Mutating a minibinder against a Haemophilus haemolyticus surface lipoprotein

The target is the Slam-dependent surface lipoprotein of Haemophilus haemolyticus.

Target sequence: MYIDGTKIPLSSPSIKSNEWLNIRSGTGKVSIDGIETSRDLKVCCGKYTDTRIGTVLSKNKNEDTYFFYNGNLTRNMPVGGTVNYNTGDSILSSYHDELGDTDEAVGTSQFSADFVNKKLTGFLSVNNTKLDIKADISGNTFSGTAQSNAFKSQGIAEGKFYGENAKELGGLVKANDNSWGGAFAAKK

Starting binder: MKLEEFKEFLEENFPDMVVFVLRRDGSPIPINAEELVEFLRSEGVEEVEDPLRAFFFALGELARRRR

Backbone model:
């Protein structure tokens, strides 16, 4: 691929691995407007048959960090009962020290969905930080809050259910002041 | 691969993306495969060699322009 006259080398690991795929800028820089970018791509991962999440993290504080979530949207939602999503992954990024000595870290997630009362509760666990999520379920989507005593700013959470009978979910969190954010995925 | 093949790759692996830019005020935005392909086409790209790198480049540029 040529962007601004620079050929981008072809070499990408499989996104079907059960591990986070990490493509570091140091092995395949992208030139934008003649300026090389030091961005890393992280994508998770083959354990989710219907969900993908990720980030484009900038090493330059003046460049943006992006989070994304997507997947094969659940068409037939459960009409009742409680479902636990005990296997989950997360990534958080923050401009502050809430993640320890790093600006970003991967972690885990857990959720419980009450399809009778249309409530989703859960948390992300990243290093020593726990981020609590409380959301309302509407159709195959959810929206709500993300909160931790580690962060000054409260945030939002949003996402969707993926796969047959809502077997997976994925979404994002963002601080109301844009000082932190992240993505998460979970499965039954 | 040609851009039509790249569109199929995106639809299979990254359907119906929602993106958030961690920086300033801004809502998460939906981005689909057609938008990524049309961005690359508007930049004069007719083929991609590395679909994952093309994906993250186009996603980043579209998200930046829409914030």
């Amino acid at each position: 691929m040529y962007i601004d006259g620079t050929k981008i080398p072809l070499s990408s690991p499989s996104i079907k691995s059960n591990e986070w795929l990490n493509i570091r800028s140091g092995t395949g820089k992208v030139s934008i407007d003649g300026i090389e970018t030091s961005r890393d791509l992280k994508v998770c991962c083959g354990k989710y048959t219907d969900t993908r999440i990720g980030t484009v993290l900038s090493k330059n504080k003046n460049e943006d960090t992006y989070f994304f979530y997507n997947g094969n949207l659940t068409r037939n939602m459960p009409v009742g009962g409680t479902v636990n999503y005990n296997t989950g992954d997360s990534i958080l990024s923050s401009y502050h020290d809430e993640l320890g000595d790093t600006d970003e870290a991967v972690g885990t997630s857990q959720f419980s969905a009450d399809f009778v009362n249309k409530k989703l509760t859960g948390f992300l666990s990243v290093n020593n930080t726990k981020l609590d999520i409380k959301a309302d379920i509407s159709g195959n989507t959810f929206s709500g809050t993300a909160q931790s005593n580690a962060f000054k700013s409260q945030g939002i959470a949003e996402g969707k259910f993926y796969g047959e009978n809502a077997k997976e979910l994925g979404g994002l969190v963002k601080a109301n002041d844009n000082s932190w954010g992240g993505a998460f995925a979970a499965k039954k | 691969m040609k851009l039509e093949e790249f569109k199929e790759f995106l639809e299979e692996n990254f359907p119906d993306m929602v993106v958030f830019v961690l920086r300033r005020d801004g809502s998460p935005i939906p981005i689909n495969a057609e938008e990524l392909v049309e961005f690359l086409r508007s930049e004069g790209v007719e083929e991609v060699e590395d679909p994952l790198r093309a994906f993250f480049f186009a996603l980043g540029e579209l998200a930046r322009r829409r914030r």

All structures and binding effects here are computed rather than measured, so they may be mistaken.

Trial 1. The mutations are F20D and L52N. The binder's Phe20, in its first strand, pairs backbones with the target's Phe67 and rests against Phe67, Leu172 and Lys174. Its Leu52, in the third helix, touches the target's Ile15 and Ile23. Carrying both, the binder is predicted to bind less well than the running best, here the starting design. The pose shifts. Asp20 keeps the pairing and forms a salt bridge with Lys174, but stops packing against Phe67 and Leu172, while Asn52 loses Ile23. The new charge pair probably cannot repay the lost hydrophobic contact.

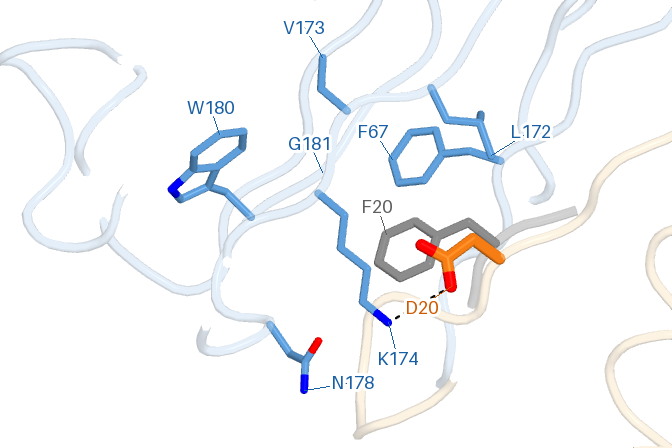
F20D near the target's Phe67, Leu172 and Lys174, with the old side chain gray, the new one orange and target residues blue. Here and below, any dashes link polar atoms that lie close in one sampled model; the text goes by what most predictions agree on, which may be fewer bonds.

Trial 2. Next come P28H and L52Y. The binder's loop residue Pro28 lies against the target's Glu158, Leu172 and Lys174, and Leu52 against its Ile15 and Ile23. The pair renders the binder less potent in the prediction. No reliable pose emerges, so the cause is open: tyrosine may be too bulky beside the isoleucines, or the loop may need proline's rigidity.

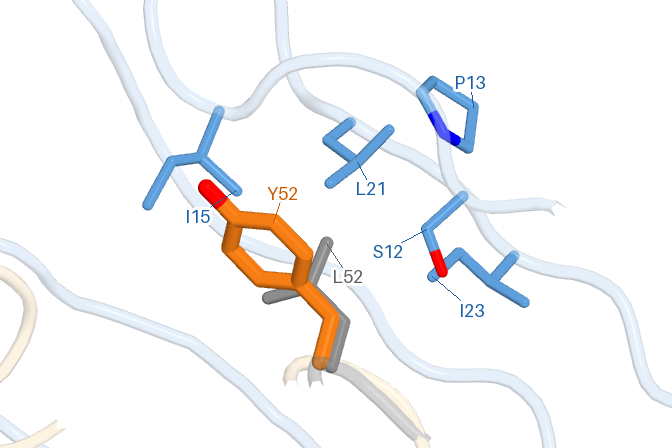
L52Y overlaid on the earlier pose, near the target's Ile15, Leu21 and Ile23.

Trial 3. V18D and V19Y change the binder's strand, where Val18 pairs backbones with the target's Tyr69 and Val19 touches its Tyr66. If we introduce them, we see looser predicted binding. Asp18 loses the pairing and only grazes the target, and Tyr19 lies against the target's Asn70 instead. Valine favors strands and aspartate does not, so a disturbed strand is a plausible cause.

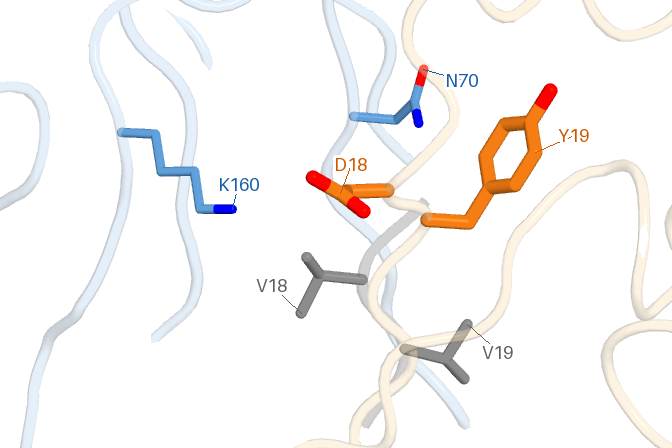
V18D and V19Y near the target's Asn70 and Lys160, with the old binder overlaid on the new pose.

Trial 4. L52K and R64Q both fall in the binder's third helix. Leu52 contacts the target's Ile15 and Ile23, while Arg64 only brushes its Tyr66. Given these mutations, predicted binding drops, and the complex cannot be placed with confidence. Since Arg64 contributes little contact, I suspect the charged lysine beside two isoleucines, though neither mutation is tested alone.

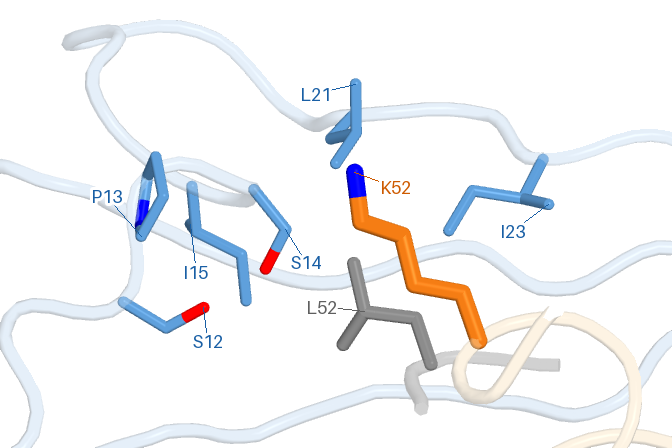
L52K near the target's Pro13, Ile15 and Ile23.

Trial 5. This one combines V18S and D50G. The binder's Val18 pairs with and leans on the target's Tyr69, and its loop residue Asp50 hydrogen bonds to the backbone of the target's Ser11. Relative to the running best, the modelled interaction is weaker. Ser18 keeps both kinds of contact, but Gly50 makes no lasting one. The missing hydrogen bond, a floppier loop or serine's weaker strand preference could each contribute.

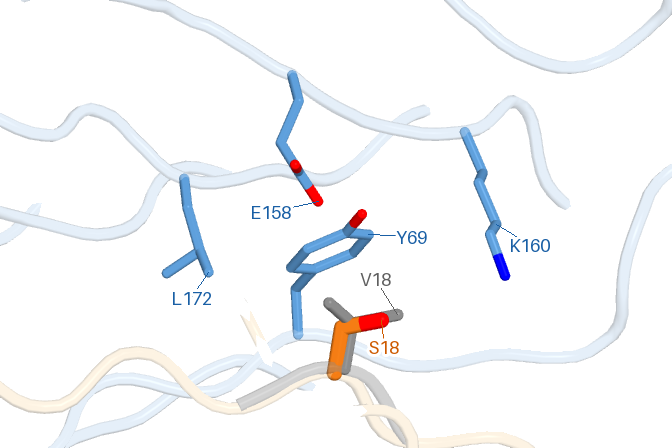
V18S near the target's Tyr69, Glu158 and Lys160.

Trial 6. With V19L and R24E, we replace a strand valine that touches the target's Tyr66 and a loop arginine whose backbone bonds to its Asn178. The binder is predicted to be impaired in binding. Leu19 still reaches Tyr66. Glu24 bonds through its backbone to the target's Lys174 instead, and sits close to its Asp64, so repulsion is a likely cost. The binder's Glu49 also loses a salt bridge to the target's Lys7.

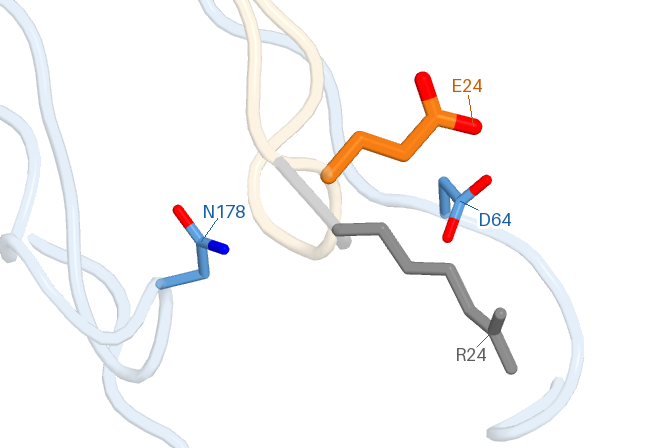
R24E near the target's Asp64 and Asn178.

Trial 7. The mutations are F14L and D25N, both in binder loops. Phe14 nestles among the target's Ile15, Arg52, Phe68 and Asn70, while Asp25 hardly reaches its Asn178. Together they make the binder less potent by prediction, with no trustworthy pose. Leucine preserves hydrophobicity, so if position 14 is responsible, the site may need the size and flat face of a phenyl ring.

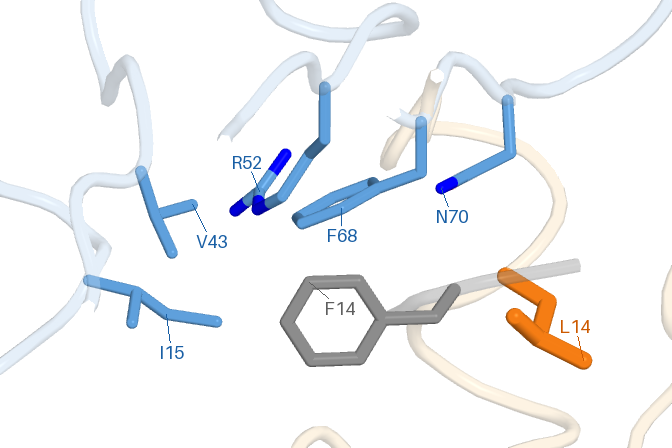
F14L overlaid on the earlier pose, among the target's Ile15, Val43, Arg52, Phe68 and Asn70.

Trial 8. Here we have V21N and R23K. The binder's Val21 ends the strand against the target's Asp64 and Tyr66, and Arg23 just skims the target's loop around Asn62 and Glu63. With both in, predicted binding holds about steady, and the running best stays. Asn21 hydrogen bonds to the target's Tyr66 and, through its backbone, to Lys174. Lys23 bonds to the backbones of Asn62 and Glu63. The binder's Leu22, however, loses touch with the target's Tyr95, so gains and losses may cancel.

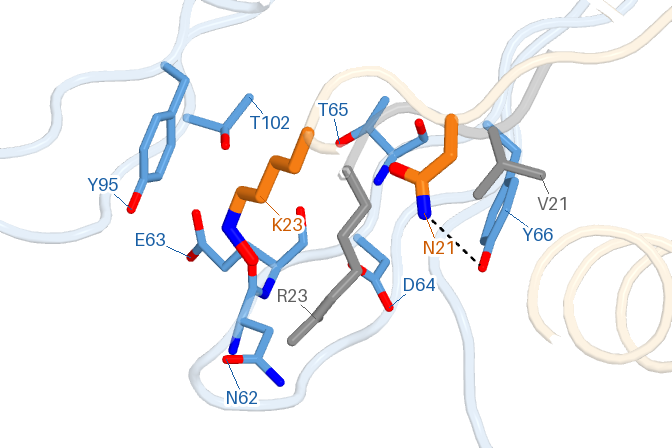
V21N and R23K near the target's Asn62, Glu63, Tyr66 and Tyr95.

Trial 9. F14H and R53A alter the binder's Phe14, set among the target's Ile15, Arg52, Phe68 and Asn70, and its helical Arg53, which touches the target's Ile8. Given this pair, predicted binding drops sharply. There is no dependable pose to inspect. Histidine's smaller, more polar ring may be a poor substitute for phenylalanine, and alanine gives up arginine's reach.

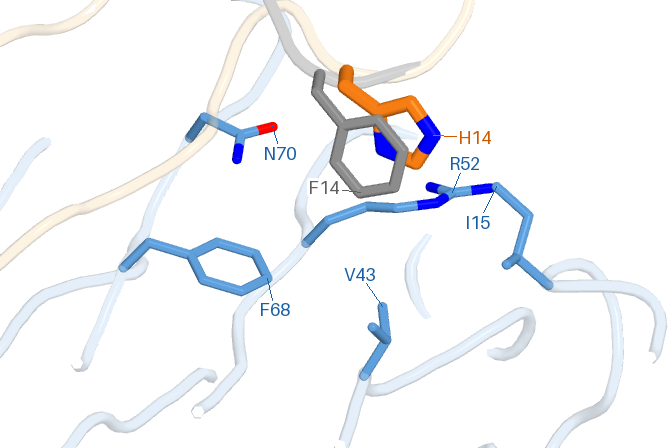
F14H overlaid on the earlier pose, near the target's Ile15, Arg52 and Phe68.

Trial 10. L59D and E61D sit in the binder's third helix, where Leu59 meets the target's Phe68 and Glu61 its Ile32. They make the predicted interaction much weaker than the running best's, and the pose is uncertain. Aspartate is a poor helix former, and at position 59 it would put a charge against an aromatic ring. Either effect could matter.

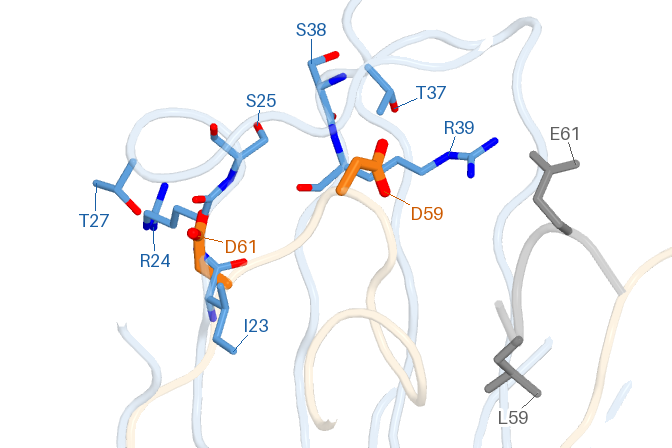
L59D and E61D overlaid on the earlier pose, with the target's Ile23, Arg24, Ser25 and Arg39.

Trial 11. Now take V21D and L22I. The binder's Val21 touches the target's Asp64 and Tyr66. Its Leu22 pairs backbones with the target's Thr65 and contacts Phe67, Ser93, Tyr95, Asn178 and Trp180. Carrying both, the binder is improved in predicted binding and becomes the running best. Ile22 lies against Phe67, Tyr95, Trp180 and Gly181, and both new backbones bond to the target's Lys174. The loop may be better seated, but the contacts explain the gain poorly: the Thr65 pairing goes, Asp21 sits near the like-charged Asp64, and trial 8 also gained bonds to Lys174 without benefit.

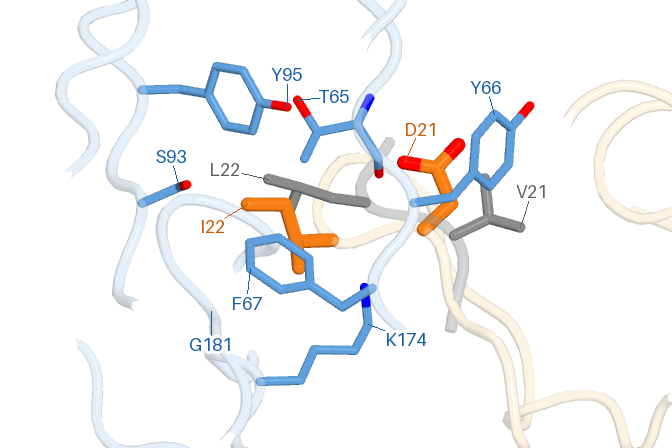
V21D and L22I near the target's Tyr66, Phe67, Tyr95 and Lys174.

Trial 12. N13H and F14D are added to the new running best. The binder's Asn13, ending the first helix, touches the target's Ile15, while Phe14 contacts its Ile15, Val43, Arg52, Phe68 and Asn70. The pair renders the binder far less potent in the prediction, with no convincing pose. Aspartate could in principle pair with Arg52, but would leave the hydrophobic residues uncovered. That reading fits the leucine and histidine variants too, although each had a partner mutation.

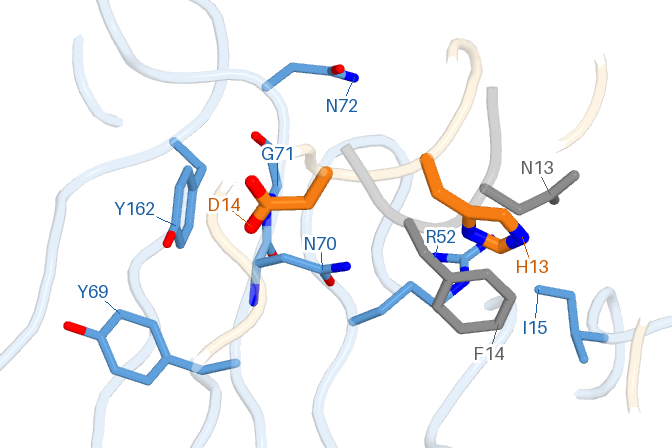
N13H and F14D overlaid on the earlier pose, near the target's Ile15, Arg52 and Asn70.

Trial 13. The mutations are E49L and L52E. The binder's loop residue Glu49 now only grazes the target's Met1 and Pro9, while Leu52 covers its Ser12, Pro13, Ile15 and Ile23. If we introduce both, we see much looser predicted binding. Leu49 picks up Met1, but Glu52 retains only Ile15. Taken with the asparagine, tyrosine and lysine variants, this suggests that position 52 needs a medium-sized, nonpolar side chain.

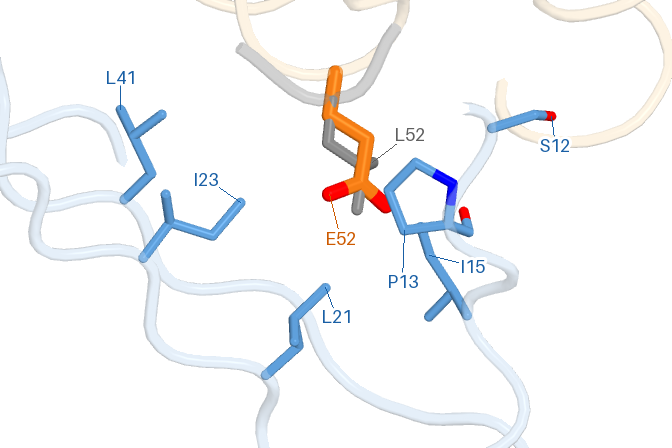
L52E near the target's Pro13, Ile15 and Ile23.

Trial 14. Next are M17T and I22H. The binder's strand residue Met17 touches the target's Asn70, and Ile22 its Phe67, Tyr95, Trp180 and Gly181. Given these mutations, predicted binding rises, and both are carried forward. Thr17 hydrogen bonds to Asn70 and reaches the target's Phe68, as the binder's Val19 now does. His22 keeps those contacts except Tyr95. Threonine suits a strand and histidine offers a flat ring to aromatic neighbors, so either may help.

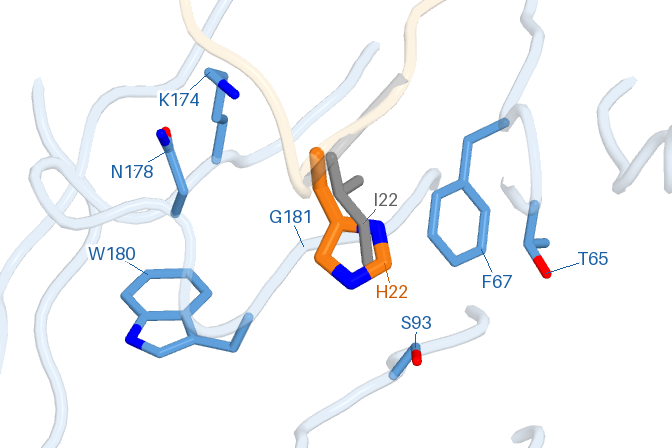
I22H near the target's Phe67, Ser93, Trp180 and Gly181.

Trial 15. This trial combines F20I and G60V. The binder's Phe20 pairs with the target's Phe67 and contacts Phe67, Leu172, Lys174 and Gly182. Gly60, in the third helix, scarcely reaches the target's Val56 and Tyr66. Relative to the running best, the modelled interaction is stronger, and both mutations are kept. Val60 packs against Val56 and Tyr66, probably filling a gap. Ile20 keeps the pairing and, unlike aspartate in trial 1, stays against Leu172. The binder's His22 also gains bonds to the backbones of the target's Thr65 and Trp180, perhaps because its smaller neighbor lets the loop settle.

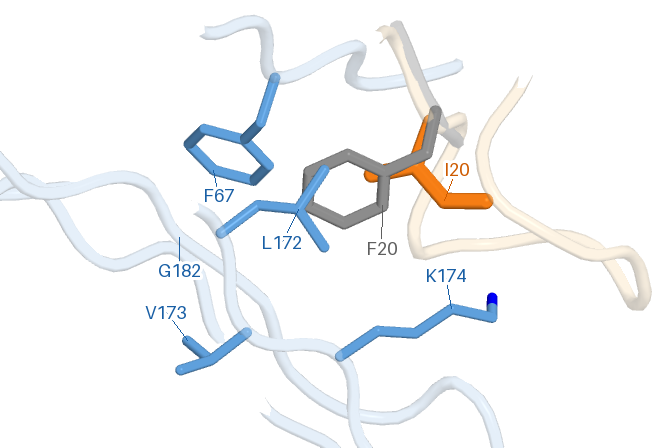
F20I near the target's Phe67, Leu172 and Lys174.

Trial 16. R23P and R53T replace two binder arginines. Arg23 hydrogen bonds to the target's Tyr95 and Glu63 backbone, and Arg53 to the backbone of the target's Arg24. Carrying these mutations, the binder is predicted to be severely impaired in binding. The pose shifts, Pro23 still touches the target but makes neither bond, and Thr53 is barely in contact. The binder's Thr17 and Val19 also leave the target's Phe68. The long, hydrogen-bonding side chains may have helped hold the binder in place.

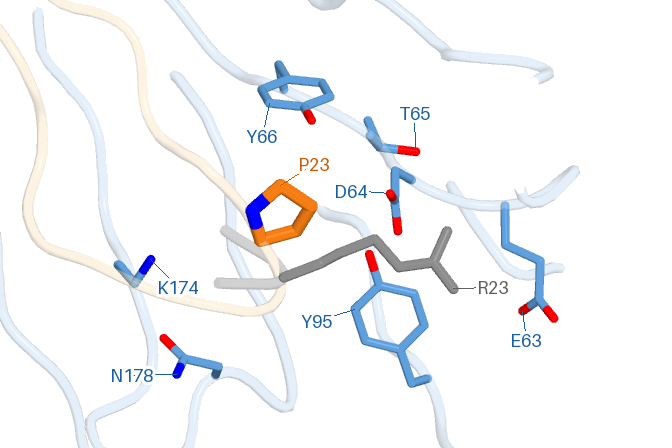
R23P near the target's Glu63, Asp64, Thr65 and Tyr95.

Trial 17. The mutations are H22I and P28V. The binder's His22 lies against the target's Phe67 and Trp180 and hydrogen bonds to its Ser93 and the backbones of Trp180 and Gly181. Pro28 touches the target's Ile156, Glu158 and Leu172. The pair renders the binder far less potent by prediction. Ile22 cannot make histidine's side-chain bonds, and Val28 keeps only Glu158. Isoleucine was part of the gain in trial 11, so the cost may lie with Val28, or with losing bonds that histidine has since acquired.

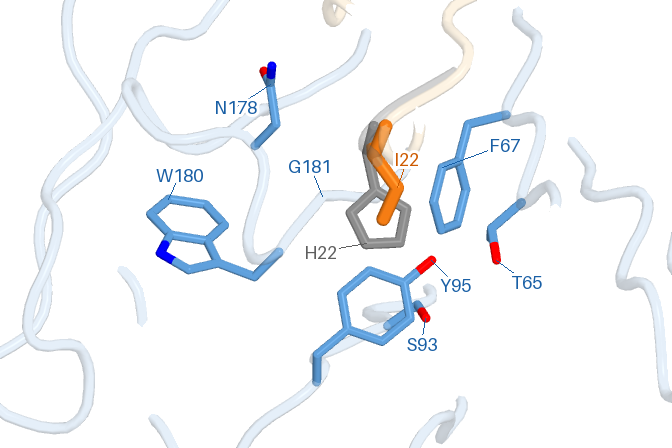
H22I near the target's Phe67, Ser93, Trp180 and Gly181.

The best design overall comes from trial 15. It carries M17T, F20I, V21D, L22H and G60V, has a confidently modelled interface, and is predicted to bind far better than the start.

Final binder: MKLEEFKEFLEENFPDTVVIDHRRDGSPIPINAEELVEFLRSEGVEEVEDPLRAFFFALVELARRRR

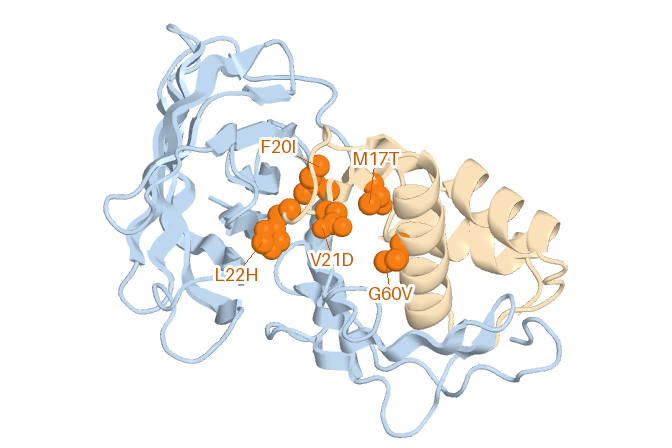
The final complex, with the target pale blue, the binder pale orange and the side chains that differ from the start as orange spheres.

So what does this target want? Mutations came in pairs, so single-position preferences are inferences. The predictions favor a binder strand that pairs with the target's Thr65, Phe67 and Tyr69, built from beta-branched residues: Thr17 bonding to the target's Asn70, then Val18, Val19 and Ile20. Binder position 21 tolerates asparagine or aspartate. In the loop that follows, they favor His22 for both packing and hydrogen bonding near the target's Trp180, a long basic residue at 23, Arg24 beside the target's Asp64, and Pro28 against its Leu172.

They also favor hydrophobic cover from the binder's Phe14, Leu52, Leu59 and Val60, over the target's Ile15, Ile23, Val56, Tyr66 and Phe68, with Arg53 retained. The binder's Phe55, Phe56 and Phe57 add to that surface but were never varied. The changes to avoid, by these predictions, are replacing Phe14 or Leu52, putting aspartate at binder positions 18, 20 or 59, making position 24 acidic, and putting proline at 23.